# A helical minibinder on the methionine-rich face of a DUF305 protein

The starting design was a 73-residue minibinder that laid its second and third helices against a DUF305 domain-containing protein from Pseudomonadota.

Target sequence: MLVRTLTFAAALACAAPALAAEHDHGTMQGPSFELPAACKAASAGKEGSMKDKQGHMSMAMQGMPGRATEAQKGLQHAMMQMNAPMMQGMMASDADVAWICAMIPHHQGAVAMAQVGLKNGDDAEAKKIAEKTVREQEKSIAELKSWLERHDTKASGGKR

Starting binder sequence: QTVREEFDEFLREVDALEDPEDRARLAIDYYQYMMDNYGDLLYSDDEEDQEIAGLIYQALQIMNGTMMQYFNN

The predicted pose of the binder on its target:
Amino acid sequence: MLVRTLTFAAALACAAPALAAEHDHGTMQGPSFELPAACKAASAGKEGSMKDKQGHMSMAMQGMPGRATEAQKGLQHAMMQMNAPMMQGMMASDADVAWICAMIPHHQGAVAMAQVGLKNGDDAEAKKIAEKTVREQEKSIAELKSWLERHDTKASGGKR
Amino acid sequence: QTVREEFDEFLREVDALEDPEDRARLAIDYYQYMMDNYGDLLYSDDEEDQEIAGLIYQALQIMNGTMMQYFNN
């Protein structure tokens, strides 16, 4: 049998941490910004196969500067377009206005990225996901804009 | 006035402002101006256009930096 049983007498630690952990985690936890392992693998560098003389050149040319795909260009452009309006929106002094104003251009960026998928992708299921994404994001954008119209006093910069 | 000369004037203006909020708002406005007028040049193979694309990237980095300064003060 392996010597991996680090049996702490775990009897005492169980009572207090559960209460504190639940309180702390319930108020402080945000979403994870973790990239899935498949995405890490698909985007990893290709320094691993130095002996593949024939395939090595083909793979290197695919990664050369100025050889970005139309999809890659479109995704980068969407990110660059949303930057300034997001930063401007988040400078609103009212908390409700700030997150709503920043969220509108963030959602518009998501629409632009989904449209890259519709234009450049070839998988039917991925395109259905992109179509759903566009519809859901456009609906959310409309709701956010409607809120701003109904709360004109807060959106006017706090002159009360 | 060339795009490079406009960019250098922007740098002098942002550096002259003492208030972090004023710096951030100027940098946001300038980056938006660059994207509105030159954003379609980001993908060009022309060397002169690539210089302008590089200035857009620098304007982005400056805007990010001014926003960090604003939020930290």

All structures, and all judgments of whether binding rose, fell or held, were computed rather than measured.

The binder sat on a helical stretch of the target from K73 to M91. On helix 2, R25, I28, Y31, Q32, M35 and L42 ran from target M91 back to M80, and Y43 in the following loop reached target K73. On helix 3, L60, M63, M67, Y70 and F71 covered target N83, A84, M87, M90 and M91. Each trial was made on the best design so far, called the template.

## The face of helix 2

When trial 1 introduced I28V+Q32F+Y70I into the template, predicted binding declined steeply. Binder I28 had rested among target A84, M87 and Q88, with Q32 on target A84 and Y70 on target M91. The variant could not be placed reliably. Shrinking two side chains while enlarging a third may have spoiled the fit, but no single mutation could be blamed.

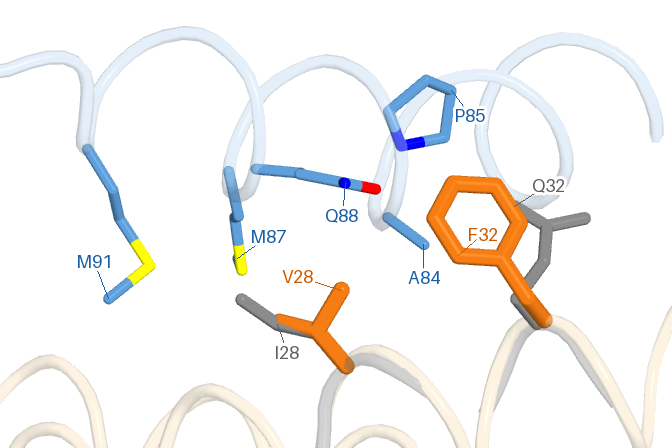
I28V and Q32F are laid onto the earlier pose near target A84, M87 and Q88, with old side chains gray, new ones orange and target residues blue. These views use one predicted model apiece and draw its polar contacts as dashes; the text counts only contacts that most of the models share.

The R25A+I28V+Y31Q variant of trial 2 was predicted to bind worse. Binder R25 had leaned on target M91, while Y31 had covered target N83 and A84 and hydrogen-bonded to the backbone of M80. All three replacements were smaller and plausibly buried less surface, though there was no dependable pose to inspect.

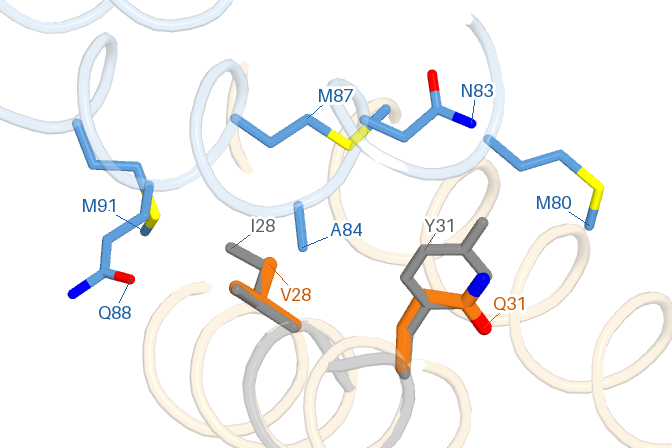
I28V and Y31Q are laid onto the earlier pose beside target M80, N83, A84 and M87.

In trial 3, R25M+Q32M+L42H probably bound less strongly, going by the prediction. The original residues had met target M91, A84 and M80, respectively. A polar histidine may be a poor substitute for leucine beside a methionine, but the pose was uncertain and the effects inseparable. The starting design remained the template.

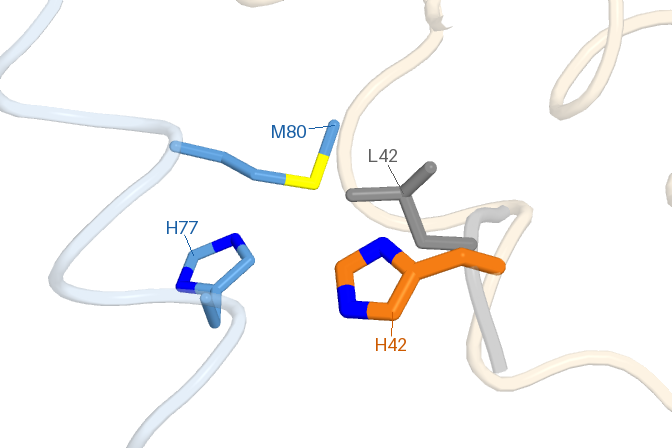
L42H is laid onto the earlier pose next to target H77 and M80.

## Around target M80, M87 and K73

L60R, in trial 4, seemed not to matter for predicted binding. The helix 3 leucine had pressed on target N83, whereas the arginine only grazed target Q76, M80 and N83. The position appeared tolerant, but the template kept its leucine.

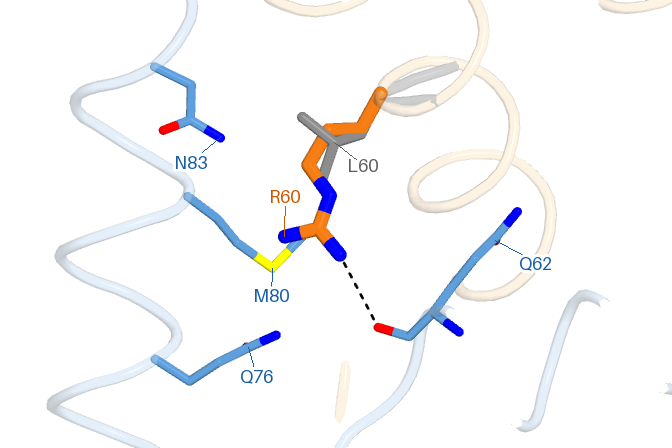
L60R is shown near target Q76, M80 and N83, with the old binder laid onto the new pose.

When trial 5 brought in L42I, modelled binding held steady. Isoleucine lay against target M80 as leucine had, suggesting that either branched hydrocarbon suited this end of helix 2. The mutation was not kept.

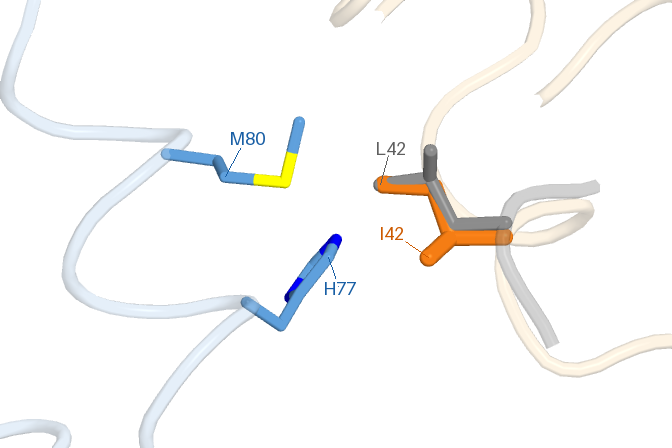
L42I is shown beside target H77 and M80.

The N64L variant of trial 6 was predicted to bind better and became the template. The asparagine on helix 3 had hardly reached target M87, but leucine settled against it. The likely benefit was covering an oily side chain with hydrocarbon, which gives up its surrounding water more readily than an amide does.

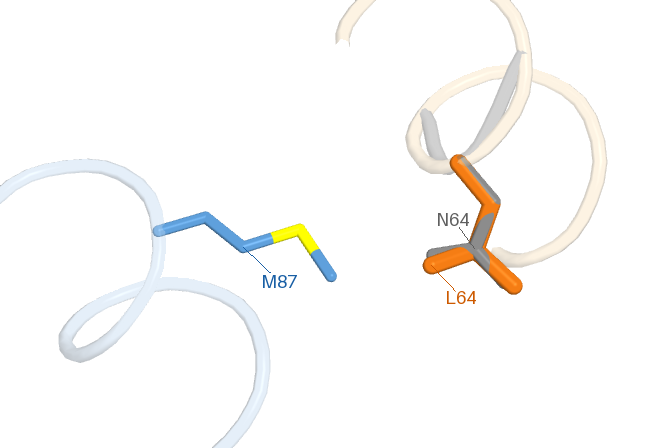
N64L is shown by target M87, with the old binder laid onto the new pose.

In trial 7, Y43F was expected to bind more strongly, and it too was carried forward. The loop tyrosine had touched target M64, K73 and Q76, and phenylalanine kept the latter two in a shifted pose. The ring was apparently the useful part, and the hydroxyl may have been awkward to bury, although the contacts alone did not explain the gain.

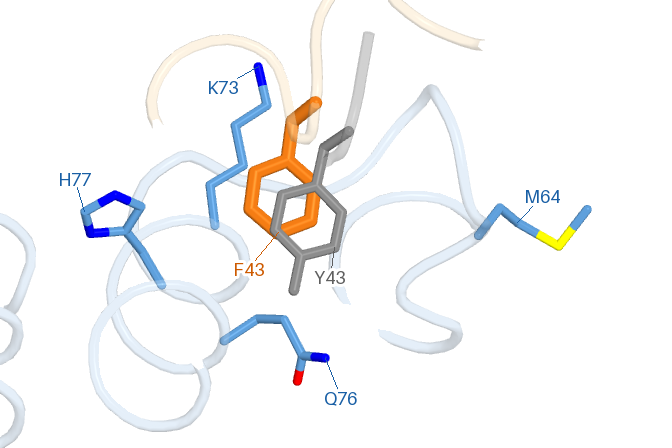
Y43F is shown among target M64, K73, Q76 and H77.

L42M, in trial 8, seemed to hurt predicted binding and was dropped. Methionine retained leucine's contact with target M80 and added target H77, so touching more of the target was no guarantee of improvement. Since isoleucine had been tolerated, this position may prefer a compact, branched side chain to a long, flexible one.

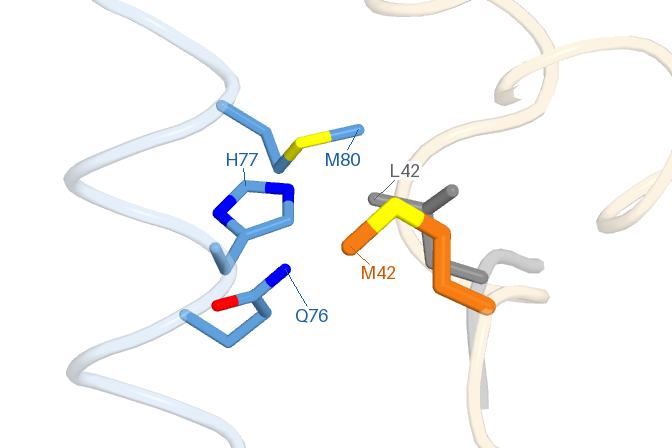
L42M is shown with target Q76, H77 and M80.

When L64I entered the template in trial 9, computed binding stayed about level. Isoleucine only brushed target M87, where leucine had made fuller contact. That hinted that nonpolar character at binder position 64 mattered more than exact packing. Leucine stayed.

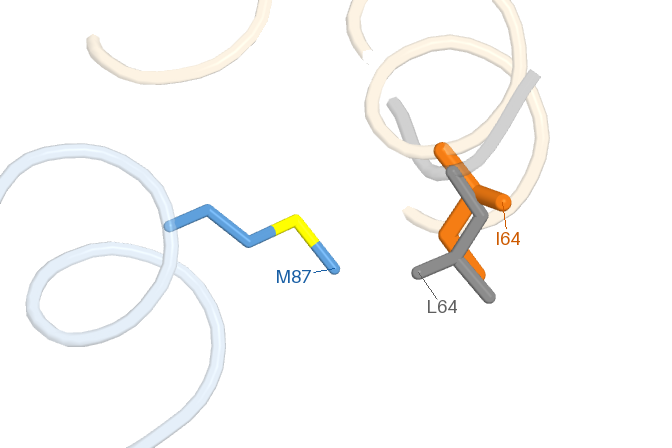
L64I is shown next to target M87.

## From target N83 to M91

The M63R variant of trial 10 was predicted to bind far worse and was discarded. Binder M63 had sat mid-interface on helix 3, against target N83, A84 and M87, and no convincing pose emerged with arginine. Unlike position 60, this site presumably left a charge little access to water, and none of those neighbours could supply an opposite charge.

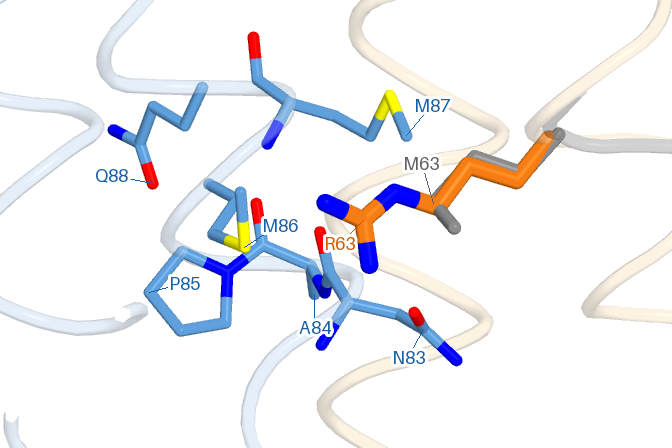
M63R is laid onto the earlier pose among target N83, A84 and M87.

In trial 11, R25E+Y31M+F71I was expected to bind much less strongly, and it was also set aside. In the shifted pose, binder E25 still met target M91, but I71 lost phenylalanine's hold on target M90. Binder Y31 had by then been covering target M80, N83 and A84, with hydrogen bonds to N83 and the M80 backbone. Methionine kept only the A84 contact. That loss was a plausible contributor, though this trial did not isolate it.

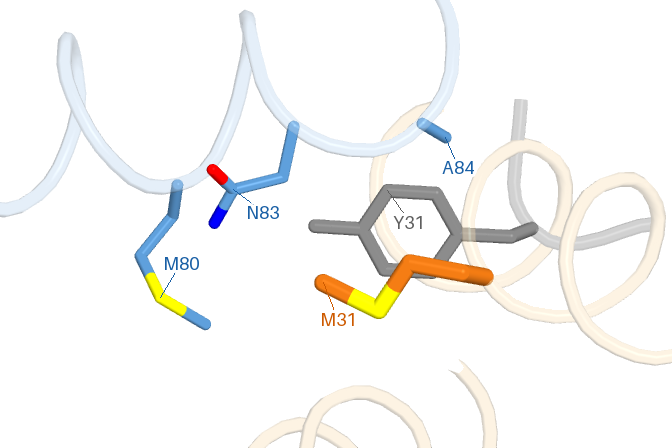
Y31M is shown with target M80, N83 and A84.

R25Q, in trial 12, seemed to help predicted binding and joined the template. Arginine had lain on target M91, but with its positive charge near target K159. Neutral glutamine instead formed a hydrogen bond to target Q88, and the pose shifted so that binder A24 and I28 both met target M91. Relief of repulsion, the new bond and the new packing may all have contributed.

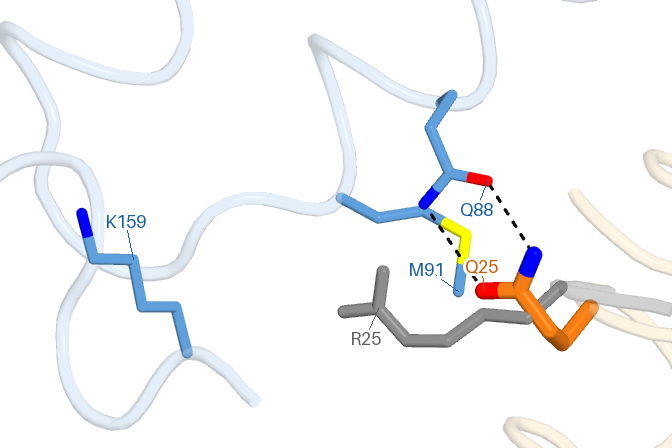
R25Q is shown with target Q88, M91 and K159.

When trial 13 introduced A24L, predicted binding declined. Leucine touched target M91 as alanine had, but the binder moved, and its I28, M67 and Y70 all lost that same methionine. The larger side chain seemed to act as a wedge on helix 2, holding other residues off the target. Alanine was retained.

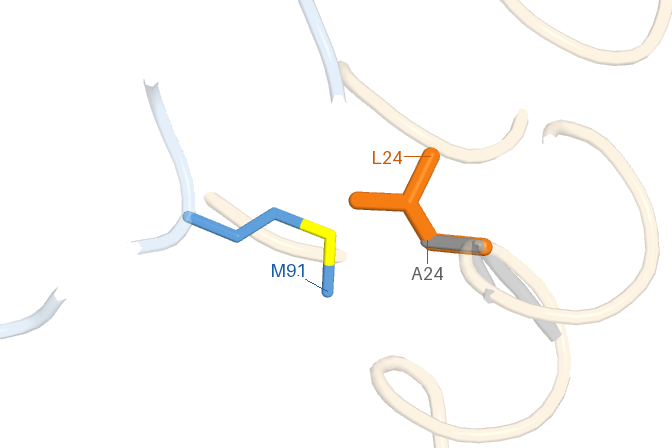
A24L is shown beside target M91.

## Across helices 2 and 3

The L64F variant of trial 14 was predicted to bind about as well as the template, which stayed unchanged. The ring rested on target M87 just as leucine had. With isoleucine also tolerated, position 64 appeared to accept hydrophobic side chains of quite different shapes.

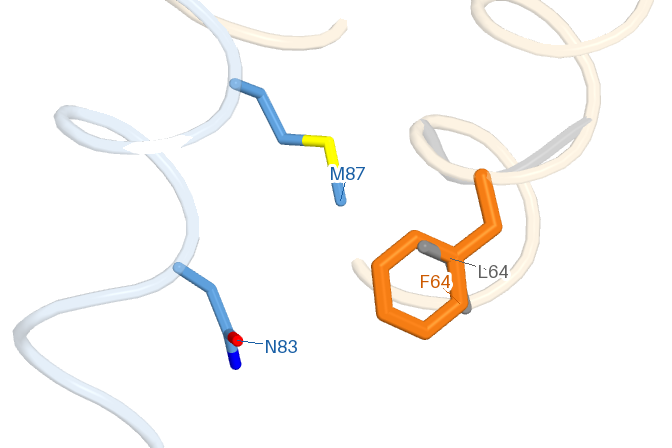
L64F is shown near target N83 and M87, with the old binder laid onto the new pose.

In trial 15, I62V probably bound about as strongly, according to the prediction. The helix 3 isoleucine had made no lasting contact with the target. Valine picked up target T5, outside the main site, while binder I28 slipped off target M91. These changes may have cancelled or simply been minor, and the mutation was not adopted.

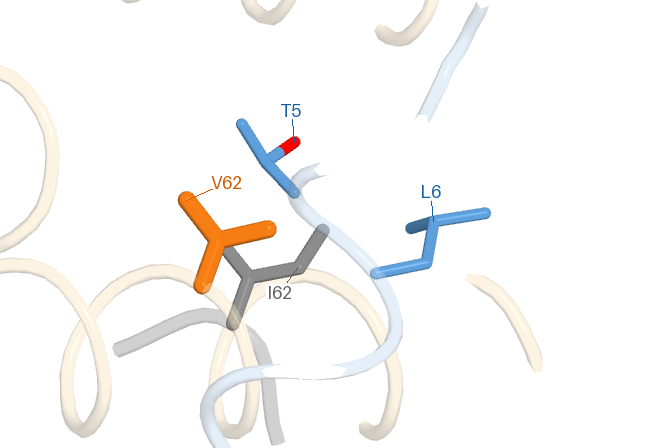
I62V is shown near target T5 and L6.

Y31R, in trial 16, seemed to hurt predicted binding badly and was rejected. It removed the ring that had lain over target M80, N83 and A84, along with the hydroxyl suited to hydrogen bonding there, and left no trustworthy pose. Here position 31 was changed alone. The result suggested a need for tyrosine's flat, uncharged surface and polar tip, consistent with the losses in the combinations containing Y31Q or Y31M.

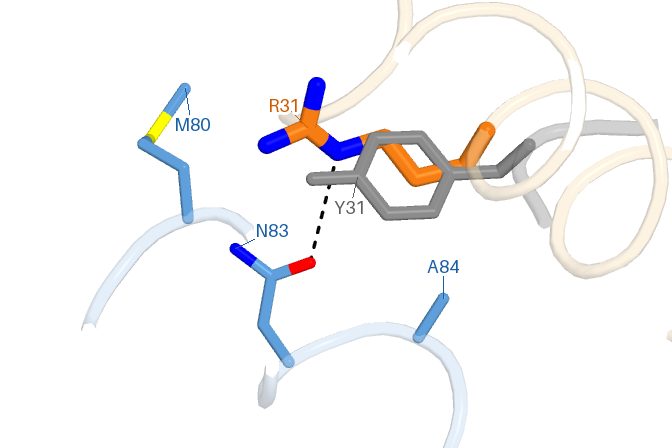
Y31R is shown with target M80, N83 and A84.

When trial 17 introduced G39S+L64F+Y70F, predicted binding improved, and all three mutations were kept. On helix 2, glycine had scarcely touched target H77, whereas serine hydrogen-bonded to it. Binder F64 and F70 preserved their predecessors' contacts with target M87 and M91, respectively. Binder Y31 lost its packing against target M80 but kept the backbone hydrogen bond. L64F alone had been neutral, so the gain likely involved G39S, Y70F or the mutations acting together.

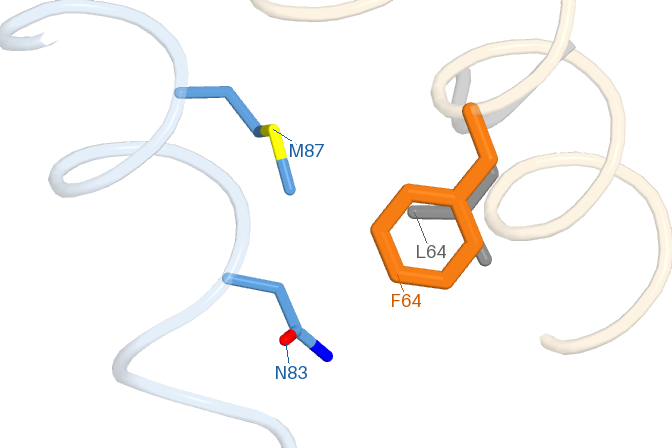
L64F is shown beside target N83 and M87.

## The interface as a whole

That variant was the best design of the run. It differed from the start by R25Q+G39S+Y43F+N64F+Y70F and was predicted to bind far better, with a confidently modelled interface.

Final binder sequence: QTVREEFDEFLREVDALEDPEDRAQLAIDYYQYMMDNYSDLLFSDDEEDQEIAGLIYQALQIMFGTMMQFFNN

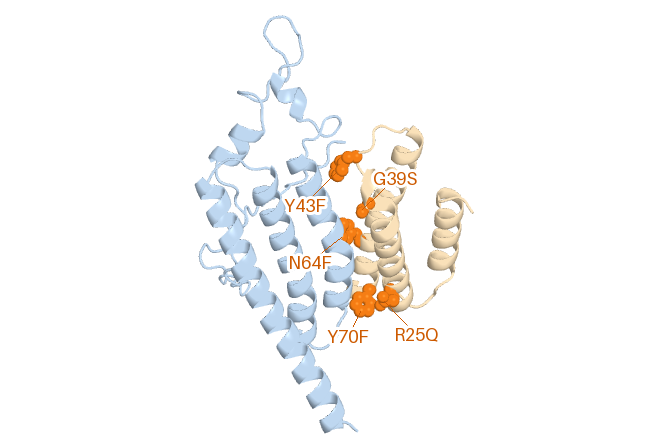
The final complex is shown with the target pale blue, the binder pale orange and the side chains that differ from the start as orange spheres.

The predictions favored a binder that covered the target's methionines with uncharged, mostly hydrophobic side chains. At the centre, that meant tyrosine at binder position 31, hydrogen-bonded to target N83 and the M80 backbone, and methionine at 63 against target N83, A84 and M87. Binder I28, M35, M67, F70 and F71 extended this surface, although none was tested alone. Position 64 did well with leucine, isoleucine or phenylalanine, position 42 with a branched aliphatic residue, and position 43 with phenylalanine.

Toward the edges, the favored design used neutral hydrogen bonds, from binder Q25 to target Q88 and from binder S39 to target H77, the latter tested only in combination. The predictions argued against arginine at binder positions 31 and 63, added bulk at 24, methionine at 42 and, more tentatively, a positive charge near target K159.